# Substitutions in a minibinder for a phosphatase-like domain protein

The starting design is a helical minibinder of 71 residues, aimed at a protein-tyrosine-phosphatase-like N-terminal domain-containing protein from Pseudonocardiaceae. All structures and outcomes here are computed predictions, not experimental measurements.

Starting design: SPSPAETLRRIYERFGFSLGLKLALLADELARGGSARPRTPSERLAVAVVRPIGPRRFLAILDQVEEIALQ

Target: MVDRLEGHDVRDPRDLHARVEVQLDQAAEEVTRRLAGKVAYQVVREAVVESYRQLAARAKVHGFLPILAARSAQQRLTGTR

Predicted complex (target, then binder):
């Protein structure tokens, strides 16, 4: 649980290799936090998962998709492009 | 100079997924000329990482990684 505190060791290599499910949950948590409660976590998570699914259907390189999905979901939920 | 994917991989290896996620989400705000106001120590660290690279350059790296991933 040390990795989840503010100021945790930013060099934890296991964070890079976390399973996609965990990465999508973390992405949804961070997007929810940035939206400051305007959008419920469940709605945010659904948007992140959908964005990931769309990217994964076409992607040949999958290593960064959860981060790209989070960015896409945040842009859609805020109306930002 | 390193490739966009190698640059992003180095950032994730050094800082992990959590900080990499924050970097990507803040970069759009910073690139639009906004003064992102970091609210947490993690966000302050993310801004400190992005600022020397330049937010527009960081976004260009993310766009190139997305393009490479999708062809």
């Amino acid at each position: 649980m040390v990795d989840r505190l503010e100021g945790h060791d930013v060099r934890d290599p296991r964070d890079l290799h976390a399973r996609v499910e965990v990465q999508l949950d973390q992405a949804a948590e961070e997007v929810t936090r940035r939206l400051a409660g305007k959008v419920a976590y469940q709605v945010v998570r659904e948007a992140v998962v959908e964005s990931y699914r769309q990217l994964a259907a076409r992607a040949k390189v999958h290593g960064f998709l959860p981060i790209l999905a989070a960015r896409s979901a945040q842009q859609r939920l805020t109306g930002t492009r | 100079s390193p490739s966009p994917a190698e640059t992003l991989r180095r950032i994730y290896e050094r800082f992990g997924f959590s900080l990499g996620l924050k970097l990507a989400l803040l970069a759009d705000e910073l690139a639009r000329g906004g003064s992102a106001r970091p609210r947490t120590p993690s966000e302050r660290l993310a801004v400190a990482v992005v600022r020397p690279i330049g937010p527009r350059r960081f976004l260009a790296i993310l766009d190139q990684v997305e393009e490479i991933a999708l062809q």

On binder helix 2, Phe17, Leu21 and Leu25 lie across target helices, with acidic neighbours facing target Arg34 and Arg71. Binder helices 1 and 4 meet target Phe64 in a loop, and the end of helix 4 rests near target Leu55 and Lys60.

## Trial 1: p.Leu26Glu

Problem: Sort p.Leu26Glu by its predicted effect: stronger binder, weaker binder, or no change.

Solution: Stronger binder, as modelled, so this becomes the working design. On helix 2, leucine rests against target Arg34, whereas glutamate forms a salt bridge with it. A side chain with a polar end may suit this charged neighbour better.

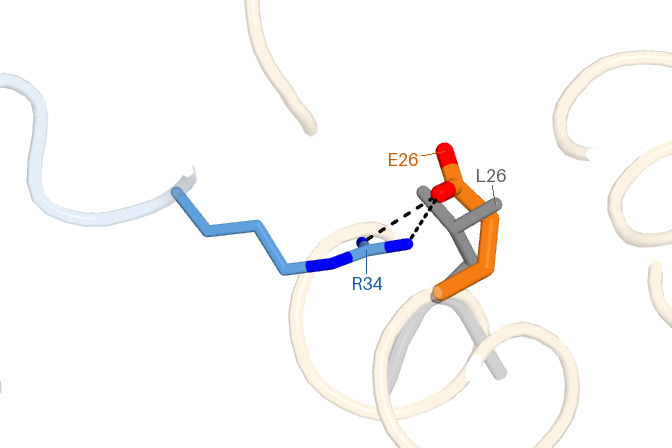
p.Leu26Glu beside target Arg34, with the old side chain gray, the new one orange and target residues blue. Dashes in these pictures mark polar contacts in a single prediction; the text follows the consensus of the predictions, so the two can differ.

## Trial 2: p.Asp28Tyr

Problem: Is p.Asp28Tyr a predicted improvement over the working design?

Solution: No, it's a large step backward. The helix 2 aspartate hydrogen-bonds to target Gln74 and Gln75. The variant cannot be placed reliably, perhaps because the ring crowds this polar spot.

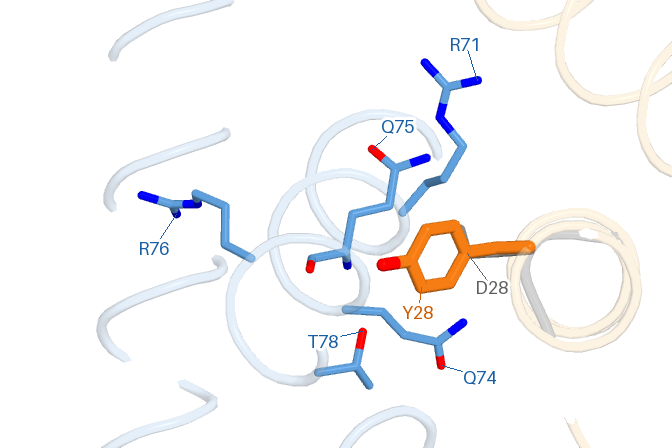
p.Asp28Tyr laid onto the earlier pose, near target Arg71, Gln74 and Gln75.

## Trial 3: p.Leu21Met

Problem: What would you expect p.Leu21Met to do to binding strength, if anything?

Solution: Probably weaken it greatly, the prediction says. The helix 2 leucine nestles against target Ala27, Glu30 and Ile67, while methionine leaves the binder's position uncertain. Both are hydrophobic, so leucine's branched shape may matter.

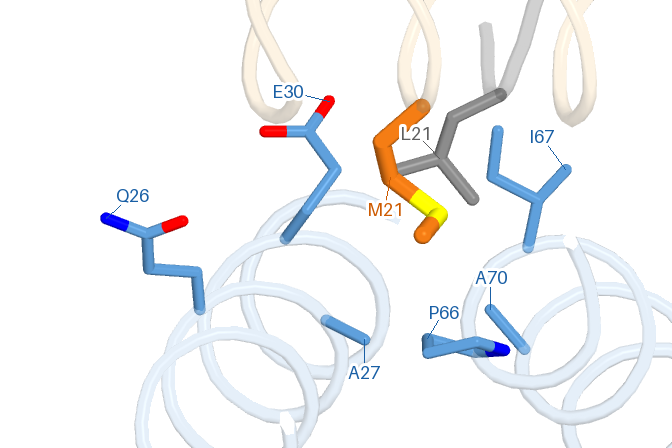
p.Leu21Met near target Ala27, Glu30 and Ile67.

## Trial 4: p.Phe17Met

Problem: Which predicted bin fits p.Phe17Met: stronger, weaker, or no change?

Solution: Weaker predicted binding. The helix 2 phenylalanine covers target Gln23, Gln26, Pro66 and Ile67. Methionine keeps these contacts except Gln26, suggesting that a broad ring fills the surface better.

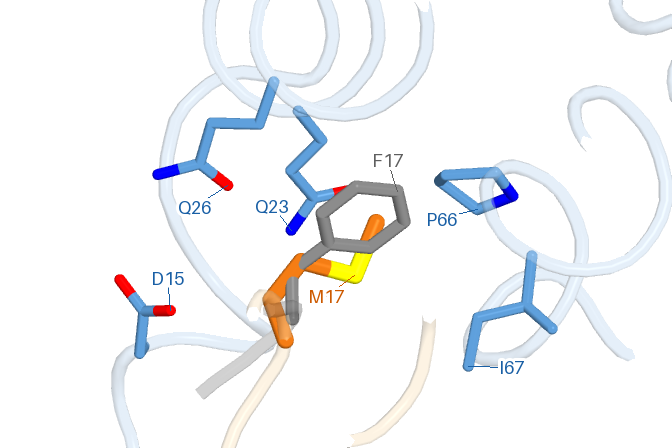
p.Phe17Met, with the old binder laid onto the new pose, near target Gln23, Gln26, Pro66 and Ile67.

## Trial 5: p.Gly20Leu

Problem: Should p.Gly20Leu improve on the working design's predicted binding?

Solution: Yes, an improvement, and it is carried forward. Glycine on helix 2 only grazes target Ile67, while leucine presses against both Ile67 and Phe64. It probably buries hydrophobic surface that glycine leaves uncovered.

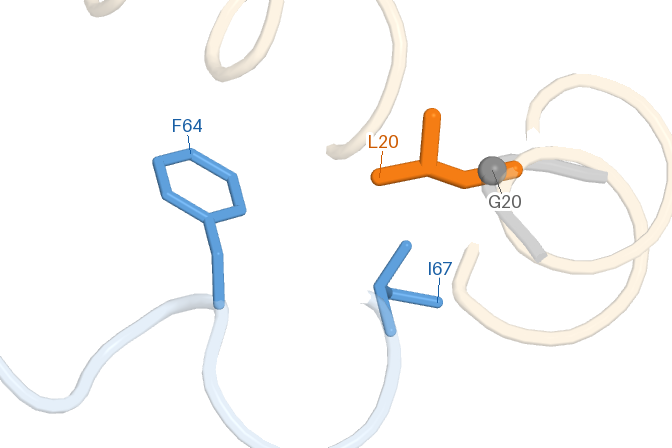
p.Gly20Leu beside target Phe64 and Ile67.

## Trial 6: p.Glu26Tyr

Problem: What effect on binding would you expect from p.Glu26Tyr?

Solution: Probably none, by prediction, so glutamate stays. Tyrosine replaces the salt bridge to target Arg34 with packing, and binder Lys22 regains a salt bridge to target Glu30. A negative charge at binder position 26 thus seems optional.

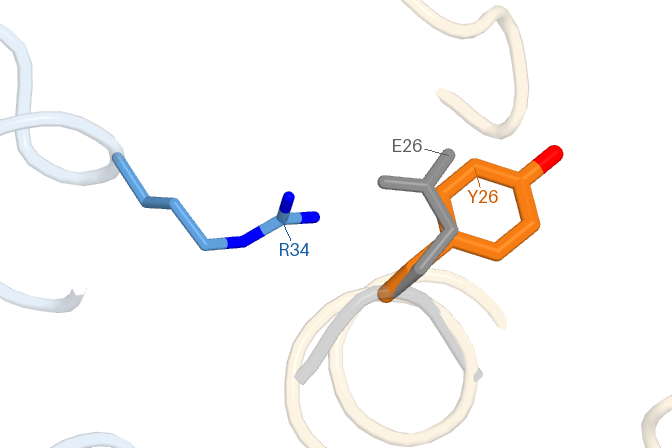
p.Glu26Tyr beside target Arg34.

## Trial 7: p.Leu25Trp

Problem: Classify the prediction for p.Leu25Trp: stronger, weaker, or no change.

Solution: A far weaker predicted binder. The helix 2 leucine sits among target Glu30, Val31, Arg34, Ala70 and Gln74. Tryptophan yields no dependable arrangement, probably because it is too bulky for this space.

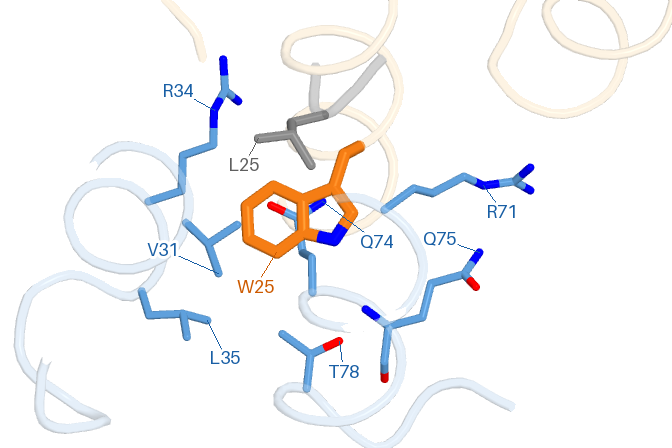
p.Leu25Trp laid onto the earlier pose, near target Val31, Arg34 and Gln74.

## Trial 8: p.Asp63Leu

Problem: Does p.Asp63Leu improve modelled binding?

Solution: No, it's on par, and aspartate stays. Leucine on helix 4 gives up a salt bridge and only brushes target Arg71. Binder Ala24 gains packing and a backbone hydrogen bond to that arginine, which may compensate.

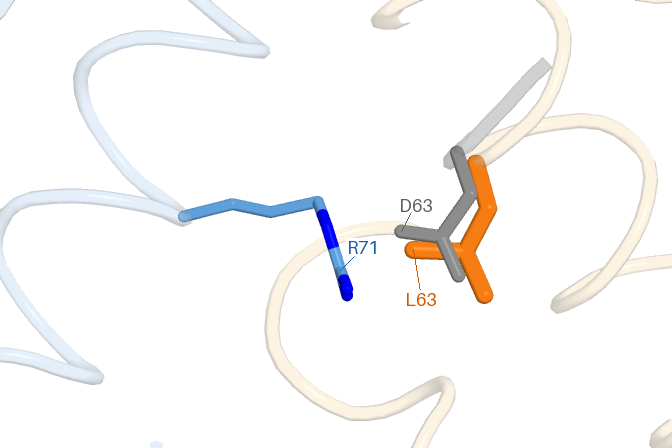
p.Asp63Leu beside target Arg71.

## Trial 9: p.Tyr12Asn

Problem: How would you expect p.Tyr12Asn to affect binding?

Solution: It is predicted to weaken it. The helix 1 tyrosine lightly touches target Gln23 and Phe64, and asparagine makes no lasting contact. Such faint contacts do little to explain the drop.

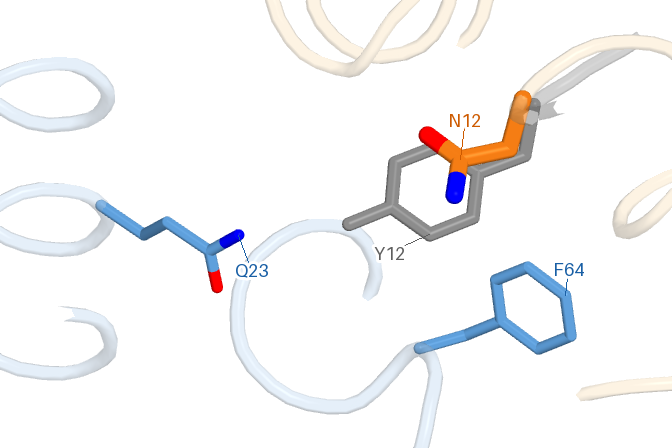
p.Tyr12Asn near target Gln23 and Phe64.

## Trial 10: p.Leu59Ser

Problem: Place p.Leu59Ser in a predicted bin: stronger, weaker, or no change.

Solution: Stronger predicted binding, and serine joins the working design. Leucine on helix 4 scarcely reaches target Arg71, whereas with serine a backbone hydrogen bond forms. The smaller residue may let the arginine approach.

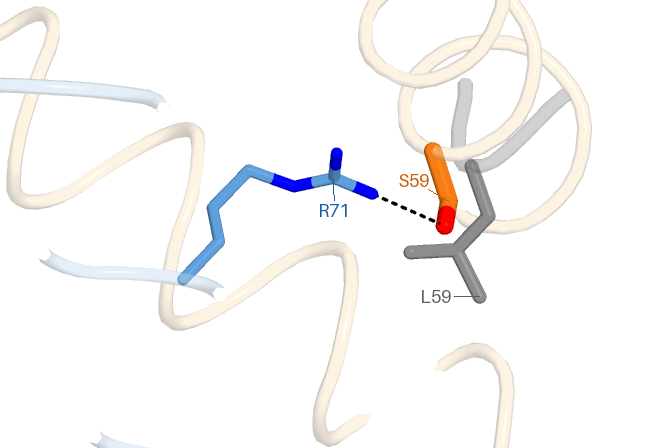
p.Leu59Ser beside target Arg71.

## Trial 11: p.Val65Lys

Problem: Is p.Val65Lys expected to improve on the working design?

Solution: No, it's a major step backward. Both side chains contact target Phe64 from helix 4, but lysine probably pays for bringing charge to a hydrophobic patch. Among other shifts, binder Leu21 loses target Ile67, and binder Asp28 loses its salt bridge to target Arg71.

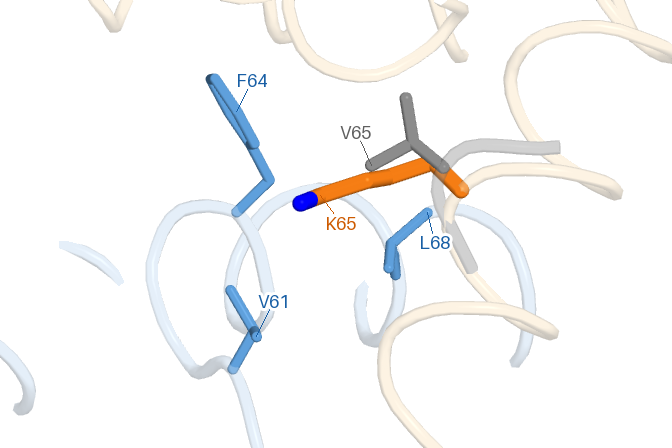
p.Val65Lys near target Val61, Phe64 and Leu68.

## Trial 12: p.Pro52Arg

Problem: What, if anything, would you expect p.Pro52Arg to do to binding?

Solution: Probably nothing, as modelled, so proline stays. Neither residue keeps in contact with the target from this helix 3 position, which may explain the tolerance despite some shifts around target Arg34.

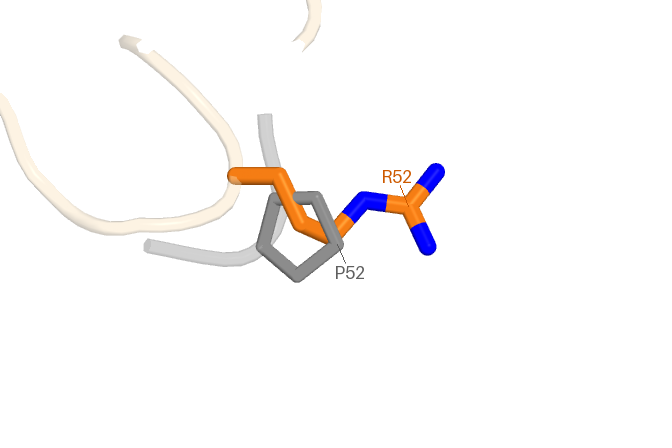
p.Pro52Arg, with no target residue close enough to draw.

## Trial 13: p.Tyr12Asn

Problem: With binder Ser59 now present, sort p.Tyr12Asn: predicted stronger, weaker, or no change?

Solution: No change, and tyrosine stays. It now hydrogen-bonds to target Gln23 and leans on target Phe64, which asparagine only skims. Binder Leu21 gains contact with target Gln26. The contrast with trial 9 suggests that a substitution's effect depends on the surrounding design.

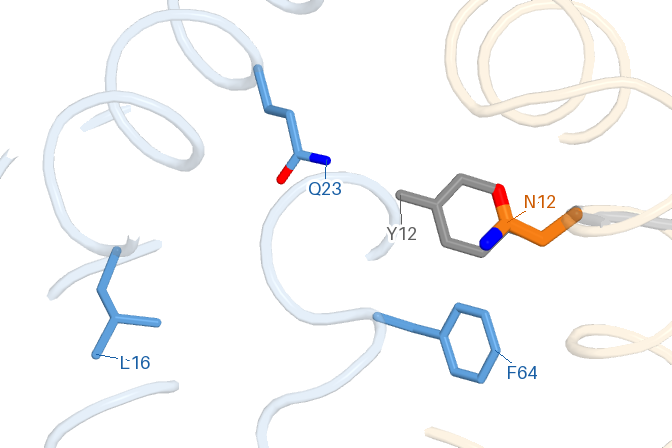
p.Tyr12Asn near target Leu16, Gln23 and Phe64.

## Trial 14: p.Tyr12Asp

Problem: Is p.Tyr12Asp an improvement in computed binding?

Solution: No, it's on par and is not kept. Aspartate drops the hydrogen bond to target Gln23 and most contact with target Phe64. Neither seems essential, and negative charge appears tolerable here.

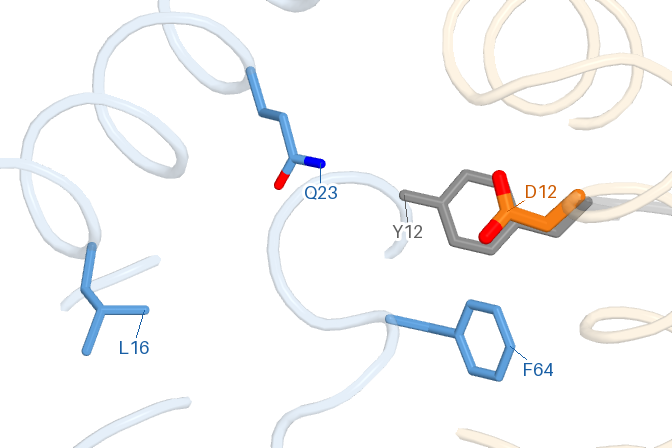
p.Tyr12Asp near target Leu16, Gln23 and Phe64.

## Trial 15: p.Tyr12Gln

Problem: What would you predict p.Tyr12Gln does to binding strength?

Solution: Probably nothing, so tyrosine remains. Although longer than asparagine, glutamine also misses the hydrogen bond to target Gln23 and just grazes target Phe64. Other contacts hold.

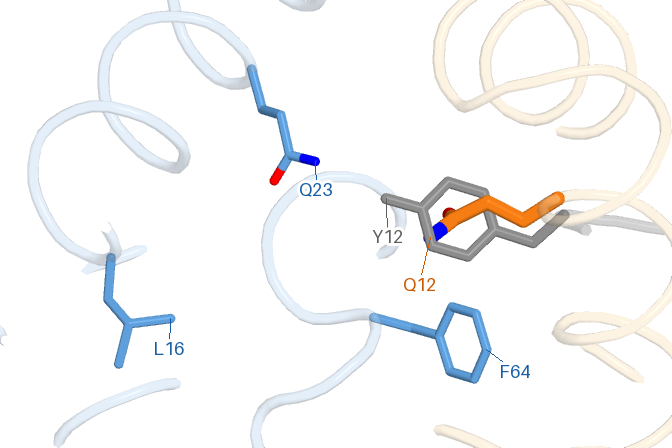
p.Tyr12Gln near target Leu16, Gln23 and Phe64.

## Trial 16: p.Leu70Ser

Problem: Stronger, weaker, or no change: which is predicted for p.Leu70Ser?

Solution: A weaker binder is predicted. Leucine at the end of helix 4 lies against target Leu55, Arg58 and Ala59. Serine retains only Arg58 and is probably too small and polar to cover the patch.

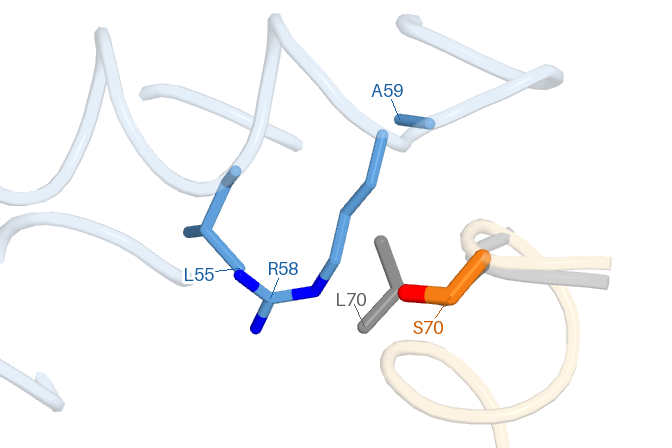
p.Leu70Ser near target Leu55, Arg58 and Ala59.

## Trial 17: p.Tyr12Leu

Problem: Is p.Tyr12Leu predicted to improve on the working design?

Solution: No, it's level and is not adopted. Leucine cannot make tyrosine's hydrogen bond to target Gln23 and hardly meets target Phe64, so its hydrophobic character apparently adds little.

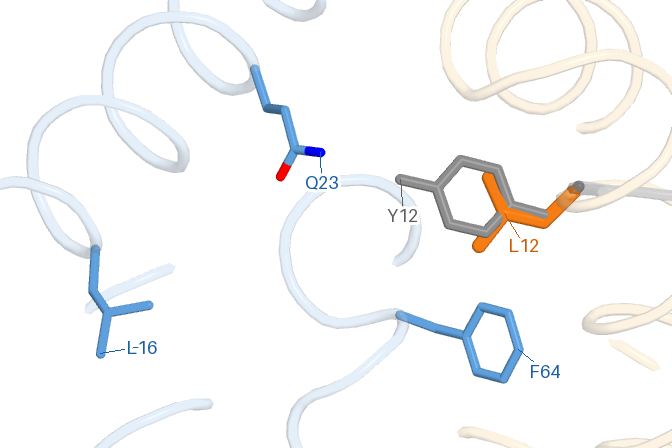
p.Tyr12Leu near target Leu16, Gln23 and Phe64.

## Trial 18: p.Arg37Ser

Problem: What do you expect p.Arg37Ser to do to binding?

Solution: Probably weaken it, according to the prediction. This binder loop arginine lies against target Arg34 despite their like charges, and serine loses touch with the target. The packing may be worth more than the repulsion costs.

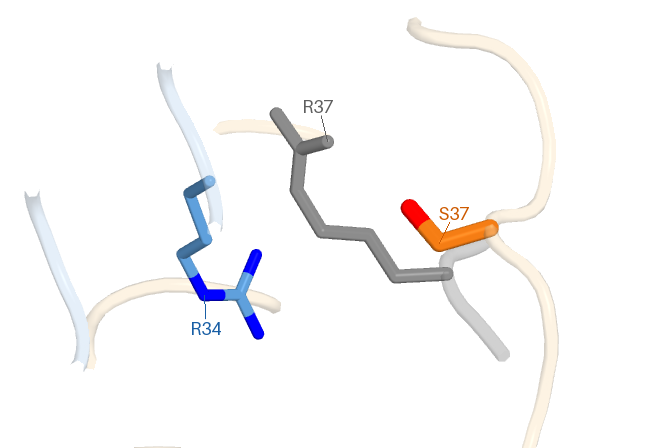
p.Arg37Ser near target Arg34.

## Trial 19: p.Tyr12Ile

Problem: Sort p.Tyr12Ile by expected binding: stronger, weaker, or no change.

Solution: Weaker, as computed. Isoleucine keeps contact with target Phe64 and loses the hydrogen bond to target Gln23, but the tolerated replacements lose that bond too. Here binder Leu20 also loses target Phe64, so isoleucine's branching near the backbone may disturb neighbouring packing.

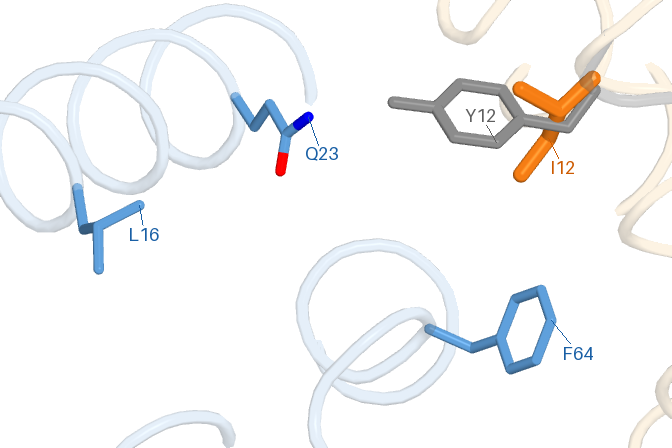
p.Tyr12Ile near target Leu16, Gln23 and Phe64.

## The overall best design

The best design combines p.Leu26Glu, p.Gly20Leu and p.Leu59Ser, and its predicted binding is far better than the start's.

Final design: SPSPAETLRRIYERFGFSLLLKLALEADELARGGSARPRTPSERLAVAVVRPIGPRRFSAILDQVEEIALQ

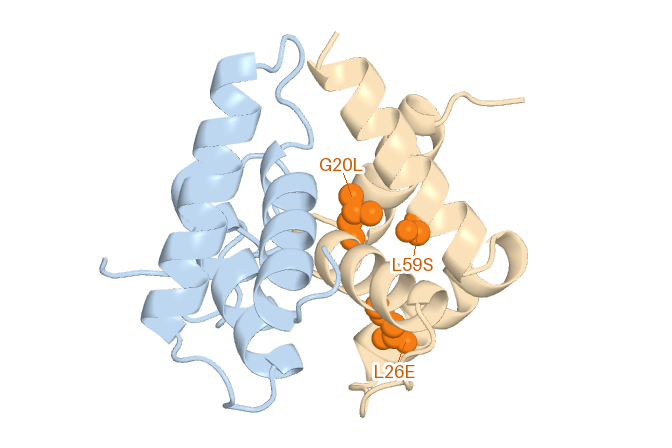
The final complex, with the target pale blue, the binder pale orange and side chains that differ from the start as orange spheres.

## What this target wants from a binder

The predictions favor a closely fitted hydrophobic face on binder helix 2: an aromatic ring at 17 and leucines at 20, 21 and 25. On helix 4, they favor nonpolar Val65 against target Phe64, and binder Leu70 against target Leu55, Arg58 and Ala59.

Beside target Arg34, they favor glutamate or tyrosine at binder position 26 and arginine at 37. Around target Arg71, they favor binder Asp28 and a small serine at 59. Binder positions 52 and 63 tolerate the replacements tried, as does 12 once Ser59 is present, apart from isoleucine.

In the binder, the predictions argue against bulky rings at 25 or 28, methionine at 17 or 21, lysine at 65, and trimming 37 or 70 to serine.